A tyrosine lies beside a leucine and a valine on a largely polar, helical face of the target, a spore coat protein from Desulfuribacillus. The binder is an antibody Fv. All structures and effects on binding are computed, not measured.

Target: MSNMSPMKQMTLSEKDLMYINDELNTELLMVKRYHEAAQQVTDQELQHAFRQACDMHQRHYQTILSHLQGMSQGQMQ

Starting design: VH: QVQLVQSGAEVKKPGSSVKVSCKASGYNFISYNIHWVRQAPGQGLEWIGYISPLFDFTEYNQNFKDKATITADESTNTAYMELSSLRSEDTAFYFCARSFSAIDYWGQGTTVTVSS VL: DIQLTQSPSSLSASVGDRVTMSCKSSQSLYNSYDKKDKLAWYQQKPGKAPKLLIYWASTLQSGVPSRFSGSGSGTDFTLTISSLQPEDIATYYCHQYYDLSTFGGGTKLEIK

The predicted pose of the binder on its target:
């Protein structure tokens, strides 16, 4: 769950939150798809590649989320 | 302060199962993976698998896919590892540990002893 | 699976010595997305859980003494203790988190 950012006299608009939420959902979908793909293939190099892609999207998701948590903490002040 | 507190020592007979708990505190439980690692007496560290509560999946060392089941209960911030069909070679210390990237905090370890 | 080979399996050194130990991976641990080698070093004292020393091959974990350093890239990595202290008696493990997870066999360090 996101809260407002410390950007200049601006707080996150409802529209900004919708776009951020869409991006988080996109990353989550990619995480699940690559994890499923890695589980279904038998070639070890392909399994590795899919797990690496999964990991990358996990990190993107967590990075976006941590920015919202930092913004939320600042806004609560 | 991050803490991972594991359940107490277990003595089990061959063929039975055991479920070890790992209660996390001091951080946002779902944002970090929980790993399980075993160490047989006098031996090195052997990775069993992990659970990602955030993304709702598990990964296992292939040697443990038919042996271990890792779960998490987000309402209690607790991860579990169940070992089935125990054999004497499953006698070991079992650690839980968390990671964002590298493993950074470990539980105190749980001794599981399998003897007849 | 990625295999990690640590050498030597045991070593003995005097307080103040420079100590090095090796970890070799069966395949590269370099992740091109974040440009990091996904290798960590752990210290484990008898009866205790491992403690993180180094991550990303060379980054020192907060609270770890600066006499510990990590180096290497790709498949070959080294942990160095610049001036060995009595409290450094432990077994040292390398750990790859590039694809799933693997621990090396460990290097047991003793003080003469």
């Amino acid at each position: 769950m996101s809260n407002m950012s410390p950007m200049k006299q601006m707080t996150l608009s409802e529209k900004d939150l919708m776009y951020i939420n869409d991006e988080l959902n996109t990353e989550l979908l990619m995480v699940k798809r690559y994890h499923e793909a890695a589980q279904q293939v038998t070639d070890q190099e392909l399994q590795h590649a899919f797990r690496q892609a999964c990991d990358m999207h996990q990190r993107h998701y967590q990075t976006i989320l941590s920015h919202l948590q930092g913004m939320s903490q600042g806004q609560m002040q | 302060q991050v803490q991972l507190v594991q359940s107490g020592a277990e003595v089990k007979k061959p063929g039975s199962s055991v479920k070890v708990s790992c209660k996390a505190s001091g951080y946002n439980f779902i944002s970090y993976n929980i790993h399980w690692v075993r160490q047989a007496p006098g031996q090195g560290l052997e990775w069993i698998g992990y659970i990602s509560p955030l993304f709702d999946f598990t990964e296992y060392n292939q040697n443990f896919k038919d042996k271990a089941t890792i779960t998490a209960d987000e309402s209690t911030n607790t991860a579990y590892m169940e070992l089935s069909s125990l054999r004497s070679e499953d006698t070991a210390f079992y650690f839980c540990a968390r990671s964002f990237s590298a493993i950074d905090y470990w539980g105190q370890g749980t001794t599981v002893t399998v003897s007849s | 699976d990625i295999q990690l080979t640590q050498s030597p399996s045991s070593l003995s050194a005097s307080v103040g010595d420079r100590v090095t130990m090796s970890c070799k991976s069966s395949q590269s641990l370099y992740n091109s997305y974040d440009k990091k080698d996904k290798l960590a070093w752990y210290q484990q004292k008898p009866g205790k859980a491992p403690k993180l020393l180094i991550y990303w091959a060379s980054t020192l974990q907060s609270g770890v003494p600066s006499r510990f350093s990590g180096s290497g890239s790709g498949t070959d990595f080294t942990l160095t203790i610049s001036s060995l202290q009595p409290e450094d008696i432990a077994t040292y493990y390398c750990h790859q988190y590039y694809d799933l997870s693997t621990f090396g066999g460990g290097t047991k360090l003793e003080i003469k």

Numbering is sequential along each chain. H: and L: mark the binder's heavy and light chains, and target residues have no prefix. Each mutant derives from the baseline, the best design so far.

The first mutant has F to L at position H:55, F to I at H:57, Y to K at L:33 and D to S at L:34. H:F55 covers L28, V31, Q58 and Y61, H:F57 meets H35, C54 and Q58, and L:Y33 touches M56. The set is predicted to destabilize the complex greatly. No reliable pose emerges, perhaps because so much aromatic packing disappears.

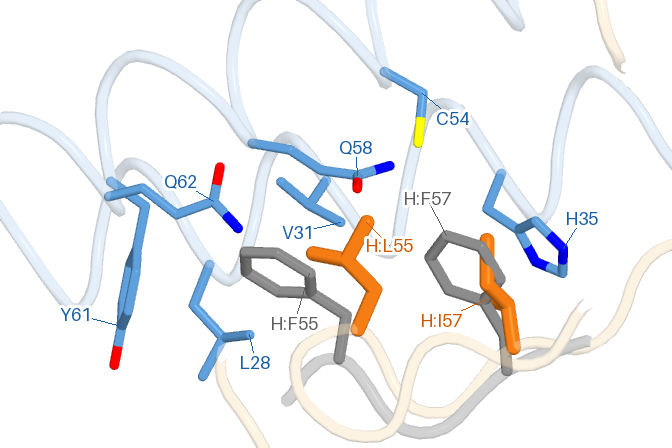
F to L at H:55 and F to I at H:57, overlaid on the baseline pose near Y61 and H35, with old side chains gray, new ones orange and target residues blue. Throughout, dashed lines are the polar contacts of just the one model drawn; the discussion ignores those that don't recur across predictions.

The next combines I to V at position H:103, Y to D at L:33, D to L at L:34 and K to D at L:38. Only L:Y33 has a steady partner, M56. Predicted stability is essentially unchanged, and the baseline stays. L:D33 forms a salt bridge with R59 and L:L34 leans against it, possibly offsetting the lost M56 contact.

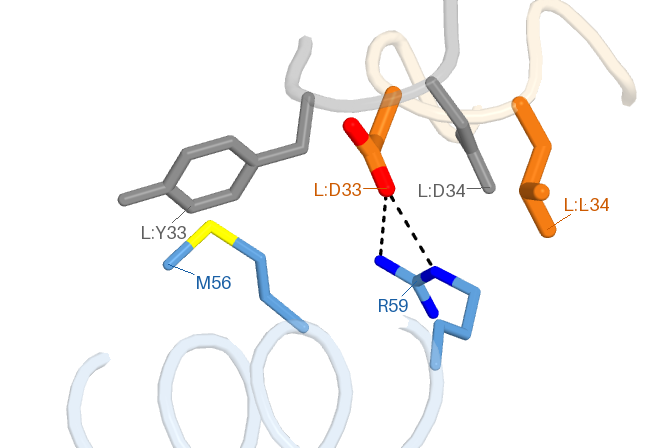
Y to D at L:33 and D to L at L:34, with M56 and R59.

Within CDR-H2 come S to F at position H:52, L to A at H:54, F to M at H:55 and F to V at H:57. The serine is unengaged, the leucine touches Y61, and the phenylalanines cover the Y61 patch and H35. These substitutions are predicted to stabilize the complex and enter the baseline. H:F52 takes over L28, V31, Q58 and Y61, H:M55 lies against L28 and K32, H:V57 keeps H35, and H:N33 hydrogen-bonds to Q58. Smaller neighbours may make room for the relocated ring.

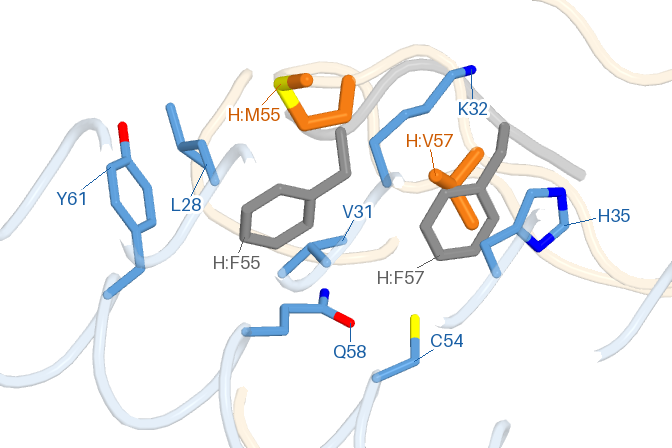
F to M at H:55 and F to V at H:57, with L28, K32 and H35.

S to L at position H:31 joins V to F at H:57, S to D at H:101 and K to D at L:38. Beforehand, H:S31 makes a backbone hydrogen bond with Q62 and H:V57 touches H35. Strong destabilization is predicted. Yet H:L31 reaches L65 and S66, H:F57 adds V31 and C54, and H:D101 pairs with R59. H:F52 loses L28, suggesting that the added ring disturbs its seat.

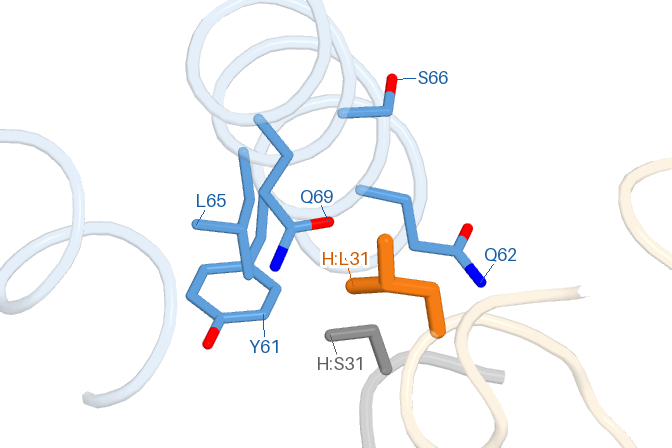
S to L at H:31, with Q62, L65 and S66.

Another mutant carries N to R at position H:28, M to W at H:55, T to K at H:58 and D to H at L:99. H:N28 and H:T58 only graze the target, H:M55 contacts L28 and K32, and L:D99 engages H48 and R51. It is predicted to destabilize the complex severely, leaving no dependable pose. Tryptophan's bulk or removal of the R51 salt bridge could be responsible.

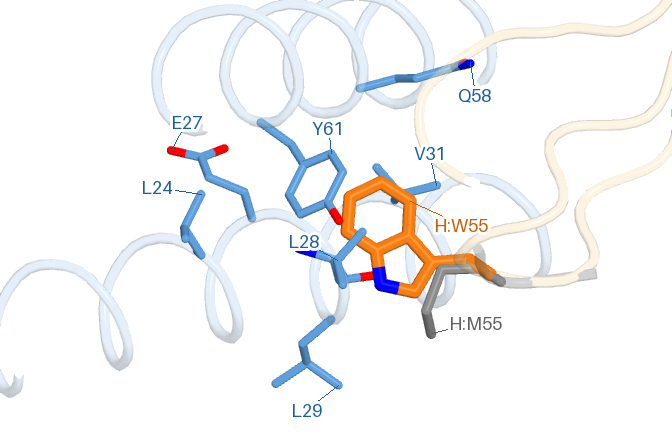
M to W at H:55, overlaid on the baseline pose near L28, V31 and Y61.

N to Y at position H:28 accompanies S to K at H:31, M to F at H:55 and L to M at L:100. The old residues sit by Q69, Q62, L28 and R51, respectively. The modelled complex is far less stable. Its geometry is too uncertain for contacts to explain why.

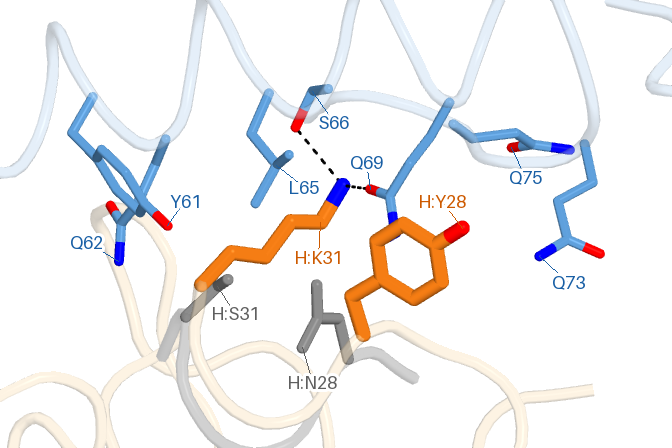
S to K at H:31 and N to Y at H:28, with Q62, L65 and Q69.

Next are F to S at position H:52, M to F at H:55, S to D at H:101 and D to S at L:99, replacing residues on the Y61 patch, K32, H48 and R51. The prediction is a large destabilization. H:F55 reclaims the patch and H:D101 pairs with R59, while L:S99 holds R51 by a hydrogen bond instead of a salt bridge. The ring may serve better at H:52, though the charge changes confound this.

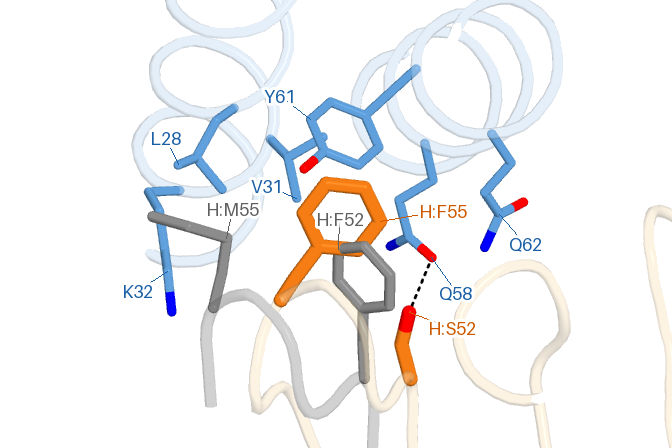
M to F at H:55 and F to S at H:52, with L28, V31 and Y61.

V to L at position H:57 and T to L at H:58, both beside H35, come with N to Y at L:31, near Q52, and Y to F at L:33, on M56. Together they are predicted to destabilize the complex sharply. The new side chains keep similar partners, and H:M55 loses its backbone bond with K32, but these modest shifts offer no clear explanation.

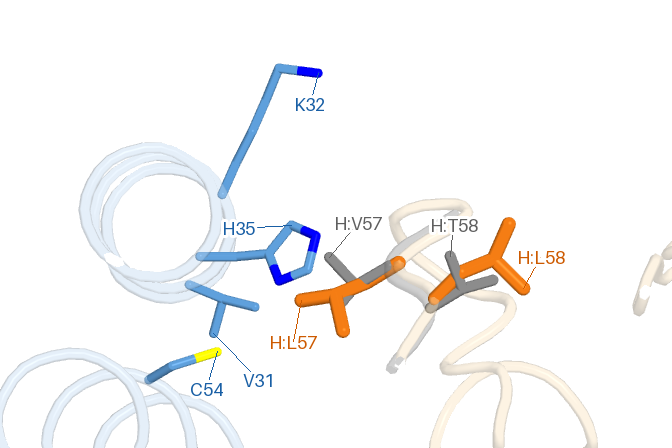
V to L at H:57 and T to L at H:58, with K32 and H35.

Y to A at position H:50 is tried with F to L at H:100, Y to Q at L:98 and L to F at L:100. H:Y50 lacks a steady partner, H:F100 touches Q62, L:Y98 holds H48 and Q52, and L:L100 meets R51. Computed stability falls steeply. H:L100 and L:F100 retain their partners, but L:Q98 lets go of H48 and H:E59 loses its H35 bond. Lost aromatic packing on H48 plausibly contributes.

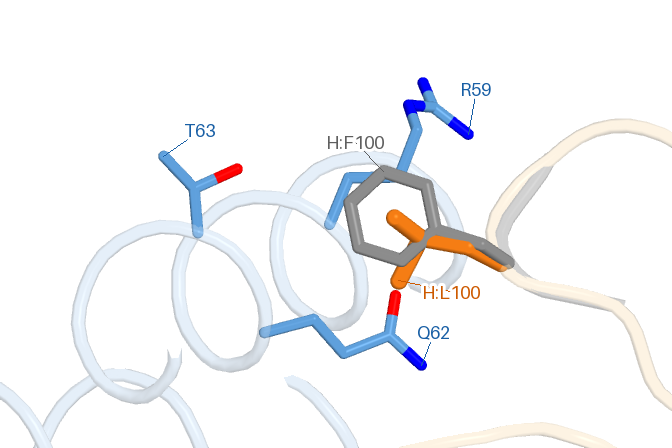
F to L at H:100, with R59, Q62 and T63.

The following mutant has I to V at position H:30, N to P at H:33, V to R at H:57 and Y to E at L:33. The originals brush Y61, bond to Q58, and touch H35 and M56, respectively. The predicted effect is about neutral, so none is kept. H:R57 and L:E33 form salt bridges with D55 and R59, perhaps cancelled by desolvation and by lost hydrogen bonds to K32, H35 and H48.

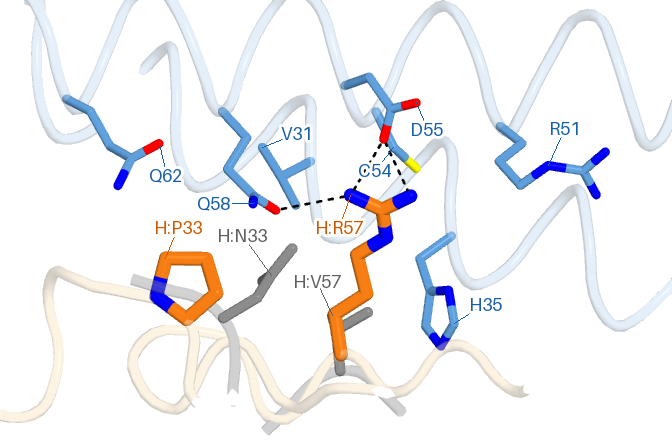
V to R at H:57 and N to P at H:33, with H35, D55 and Q58.

F to S at position H:52, M to F at H:55 and V to F at H:57 alter the residues covering the Y61 patch, K32 and H35, alongside S to D at the unengaged H:101. This mutant is predicted to destabilize the complex greatly. The rings resume their starting contacts and H:D101 pairs with R59, but H:N33 loses Q58. Ring placement may matter, as may H:D101, present only in strongly disfavored mutants.

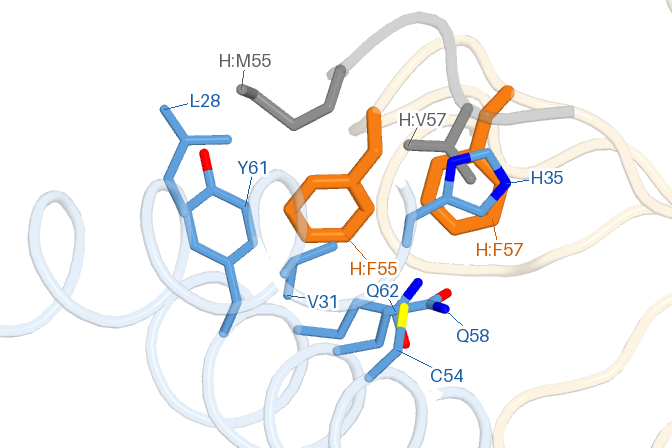
M to F at H:55 and V to F at H:57, with V31, H35 and Y61.

Y to H at position H:32 changes a residue that merely skims Q62. The substitution is predicted to stabilize the complex and is carried forward. Histidine also only skims Q62, but H:I30 gains L65, H:N33 bonds to Q62 and H:Y50 to D55, while backbone bonds with Q62 and K32 disappear. The benefit seems indirect, perhaps through a resettling of CDR-H1.

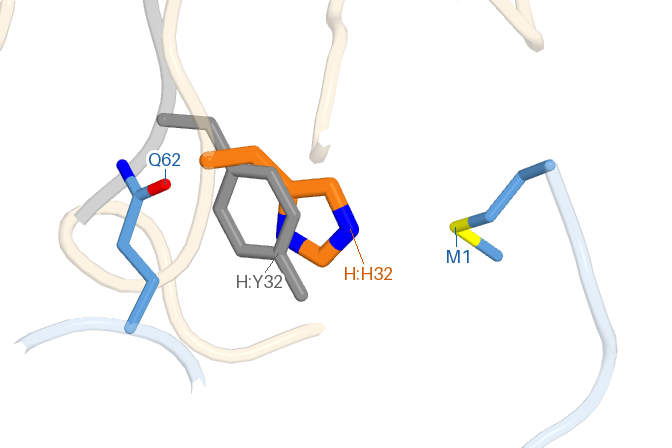
Y to H at H:32, with Q62.

S to L at position H:31 is combined with Y to G at H:50, T to A at H:58 and S to N at H:101. H:S31 now touches L65, H:Y50 bonds to D55 and Q58, and H:T58 grazes H35. Stabilization is predicted, making this mutant the baseline. H:L31 spans Q62, L65 and S66, and its loop adds hydrogen bonds to R59, Q62 and Q69. H:G50 and H:N101 have no steady partners. Closer CDR-H1 packing may help, but leucine also appears in an earlier, disfavored mutant and cannot take sole credit.

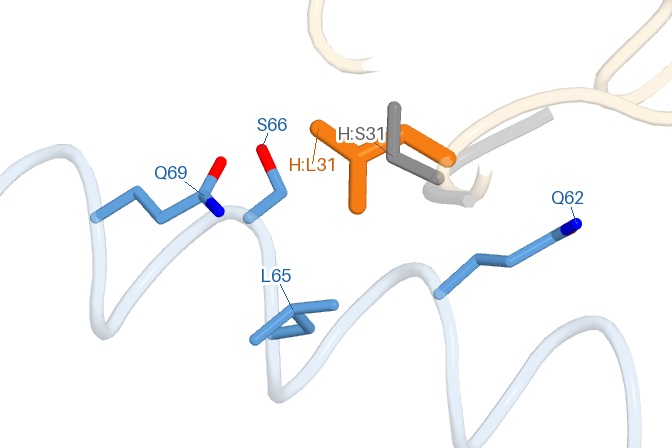
S to L at H:31, with Q62, L65, S66 and Q69.

N to Q at position H:28 comes with H to L at H:32, F to M at H:100 and N to D at L:31. H:N28 bonds to Q69, H:F100 rests on R59 and Q62, and the others make glancing contacts. These are predicted to destabilize the complex heavily. L:D31 pairs with R59, but H:M100 scarcely reaches it, and CDR-H1 loses contacts with R59 and Q62. A looser hold on this helix is the likely cost.

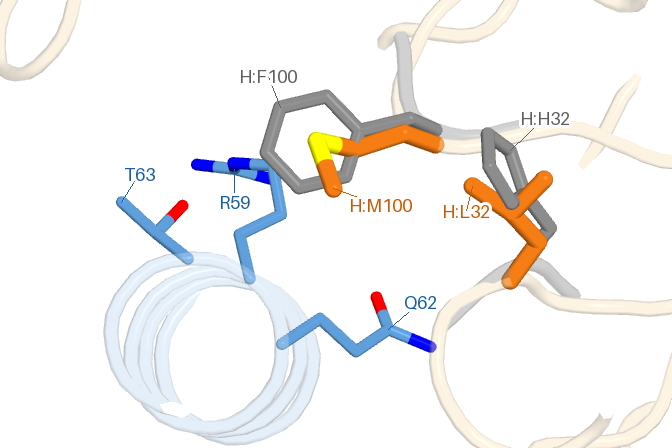
F to M at H:100 and H to L at H:32, with R59 and Q62.

F to S at position H:52, A to L at H:54 and M to F at H:55 replace residues on the Y61 patch and K32, while Y to W at L:98 replaces a partner of H48. A much less stable complex is predicted. No trustworthy pose remains, so blaming the loss of H:F52 is tentative.

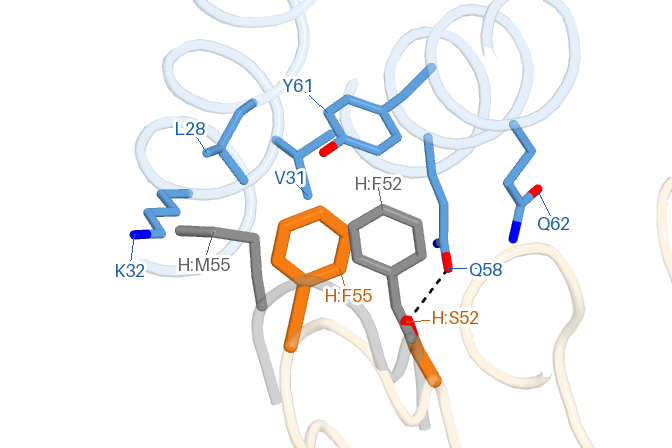
M to F at H:55 and F to S at H:52, with L28, Q58 and Y61.

The best design carries H:L31, H:H32, H:G50, H:F52, H:A54, H:M55, H:V57, H:A58 and H:N101, with the light chain unchanged. Its complex is confidently modelled and predicted to be far more stable than the starting one.

Final design: VH: QVQLVQSGAEVKKPGSSVKVSCKASGYNFILHNIHWVRQAPGQGLEWIGGIFPAMDVAEYNQNFKDKATITADESTNTAYMELSSLRSEDTAFYFCARSFNAIDYWGQGTTVTVSS VL: DIQLTQSPSSLSASVGDRVTMSCKSSQSLYNSYDKKDKLAWYQQKPGKAPKLLIYWASTLQSGVPSRFSGSGSGTDFTLTISSLQPEDIATYYCHQYYDLSTFGGGTKLEIK

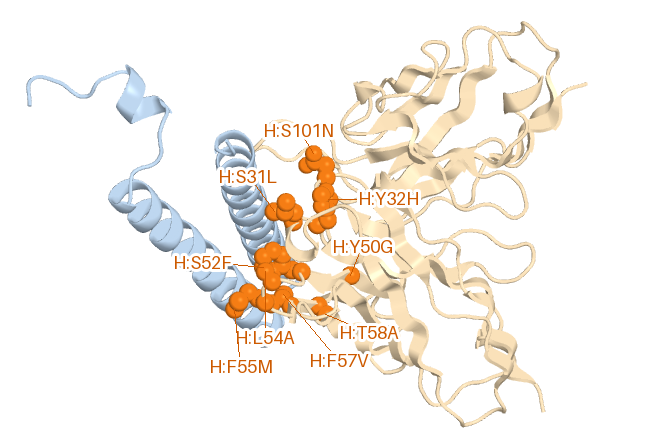
The final complex, with the target pale blue, the binder pale orange and substituted side chains as orange spheres.

The predictions favor an aromatic ring at H:52 against L28, V31 and Y61, flanked by a small H:54, a flexible H:55 and a compact H:57 on H35. Along the helix from Q58 to Q69, they favor hydrophobic residues at H:30 and H:31, hydrogen-bonding asparagines at H:28 and H:33, and phenylalanine at H:100. Histidine at H:32 is the only preference tested alone. The favored light chain keeps tyrosines at L:33 and L:98 on M56 and H48, and an acid at L:99 against R51. Mutants that move the ring back to H:55, crowd it with other aromatics or remove the rings at H:100 or L:98 fare poorly, and none that adds a salt bridge to R59 improves predicted stability.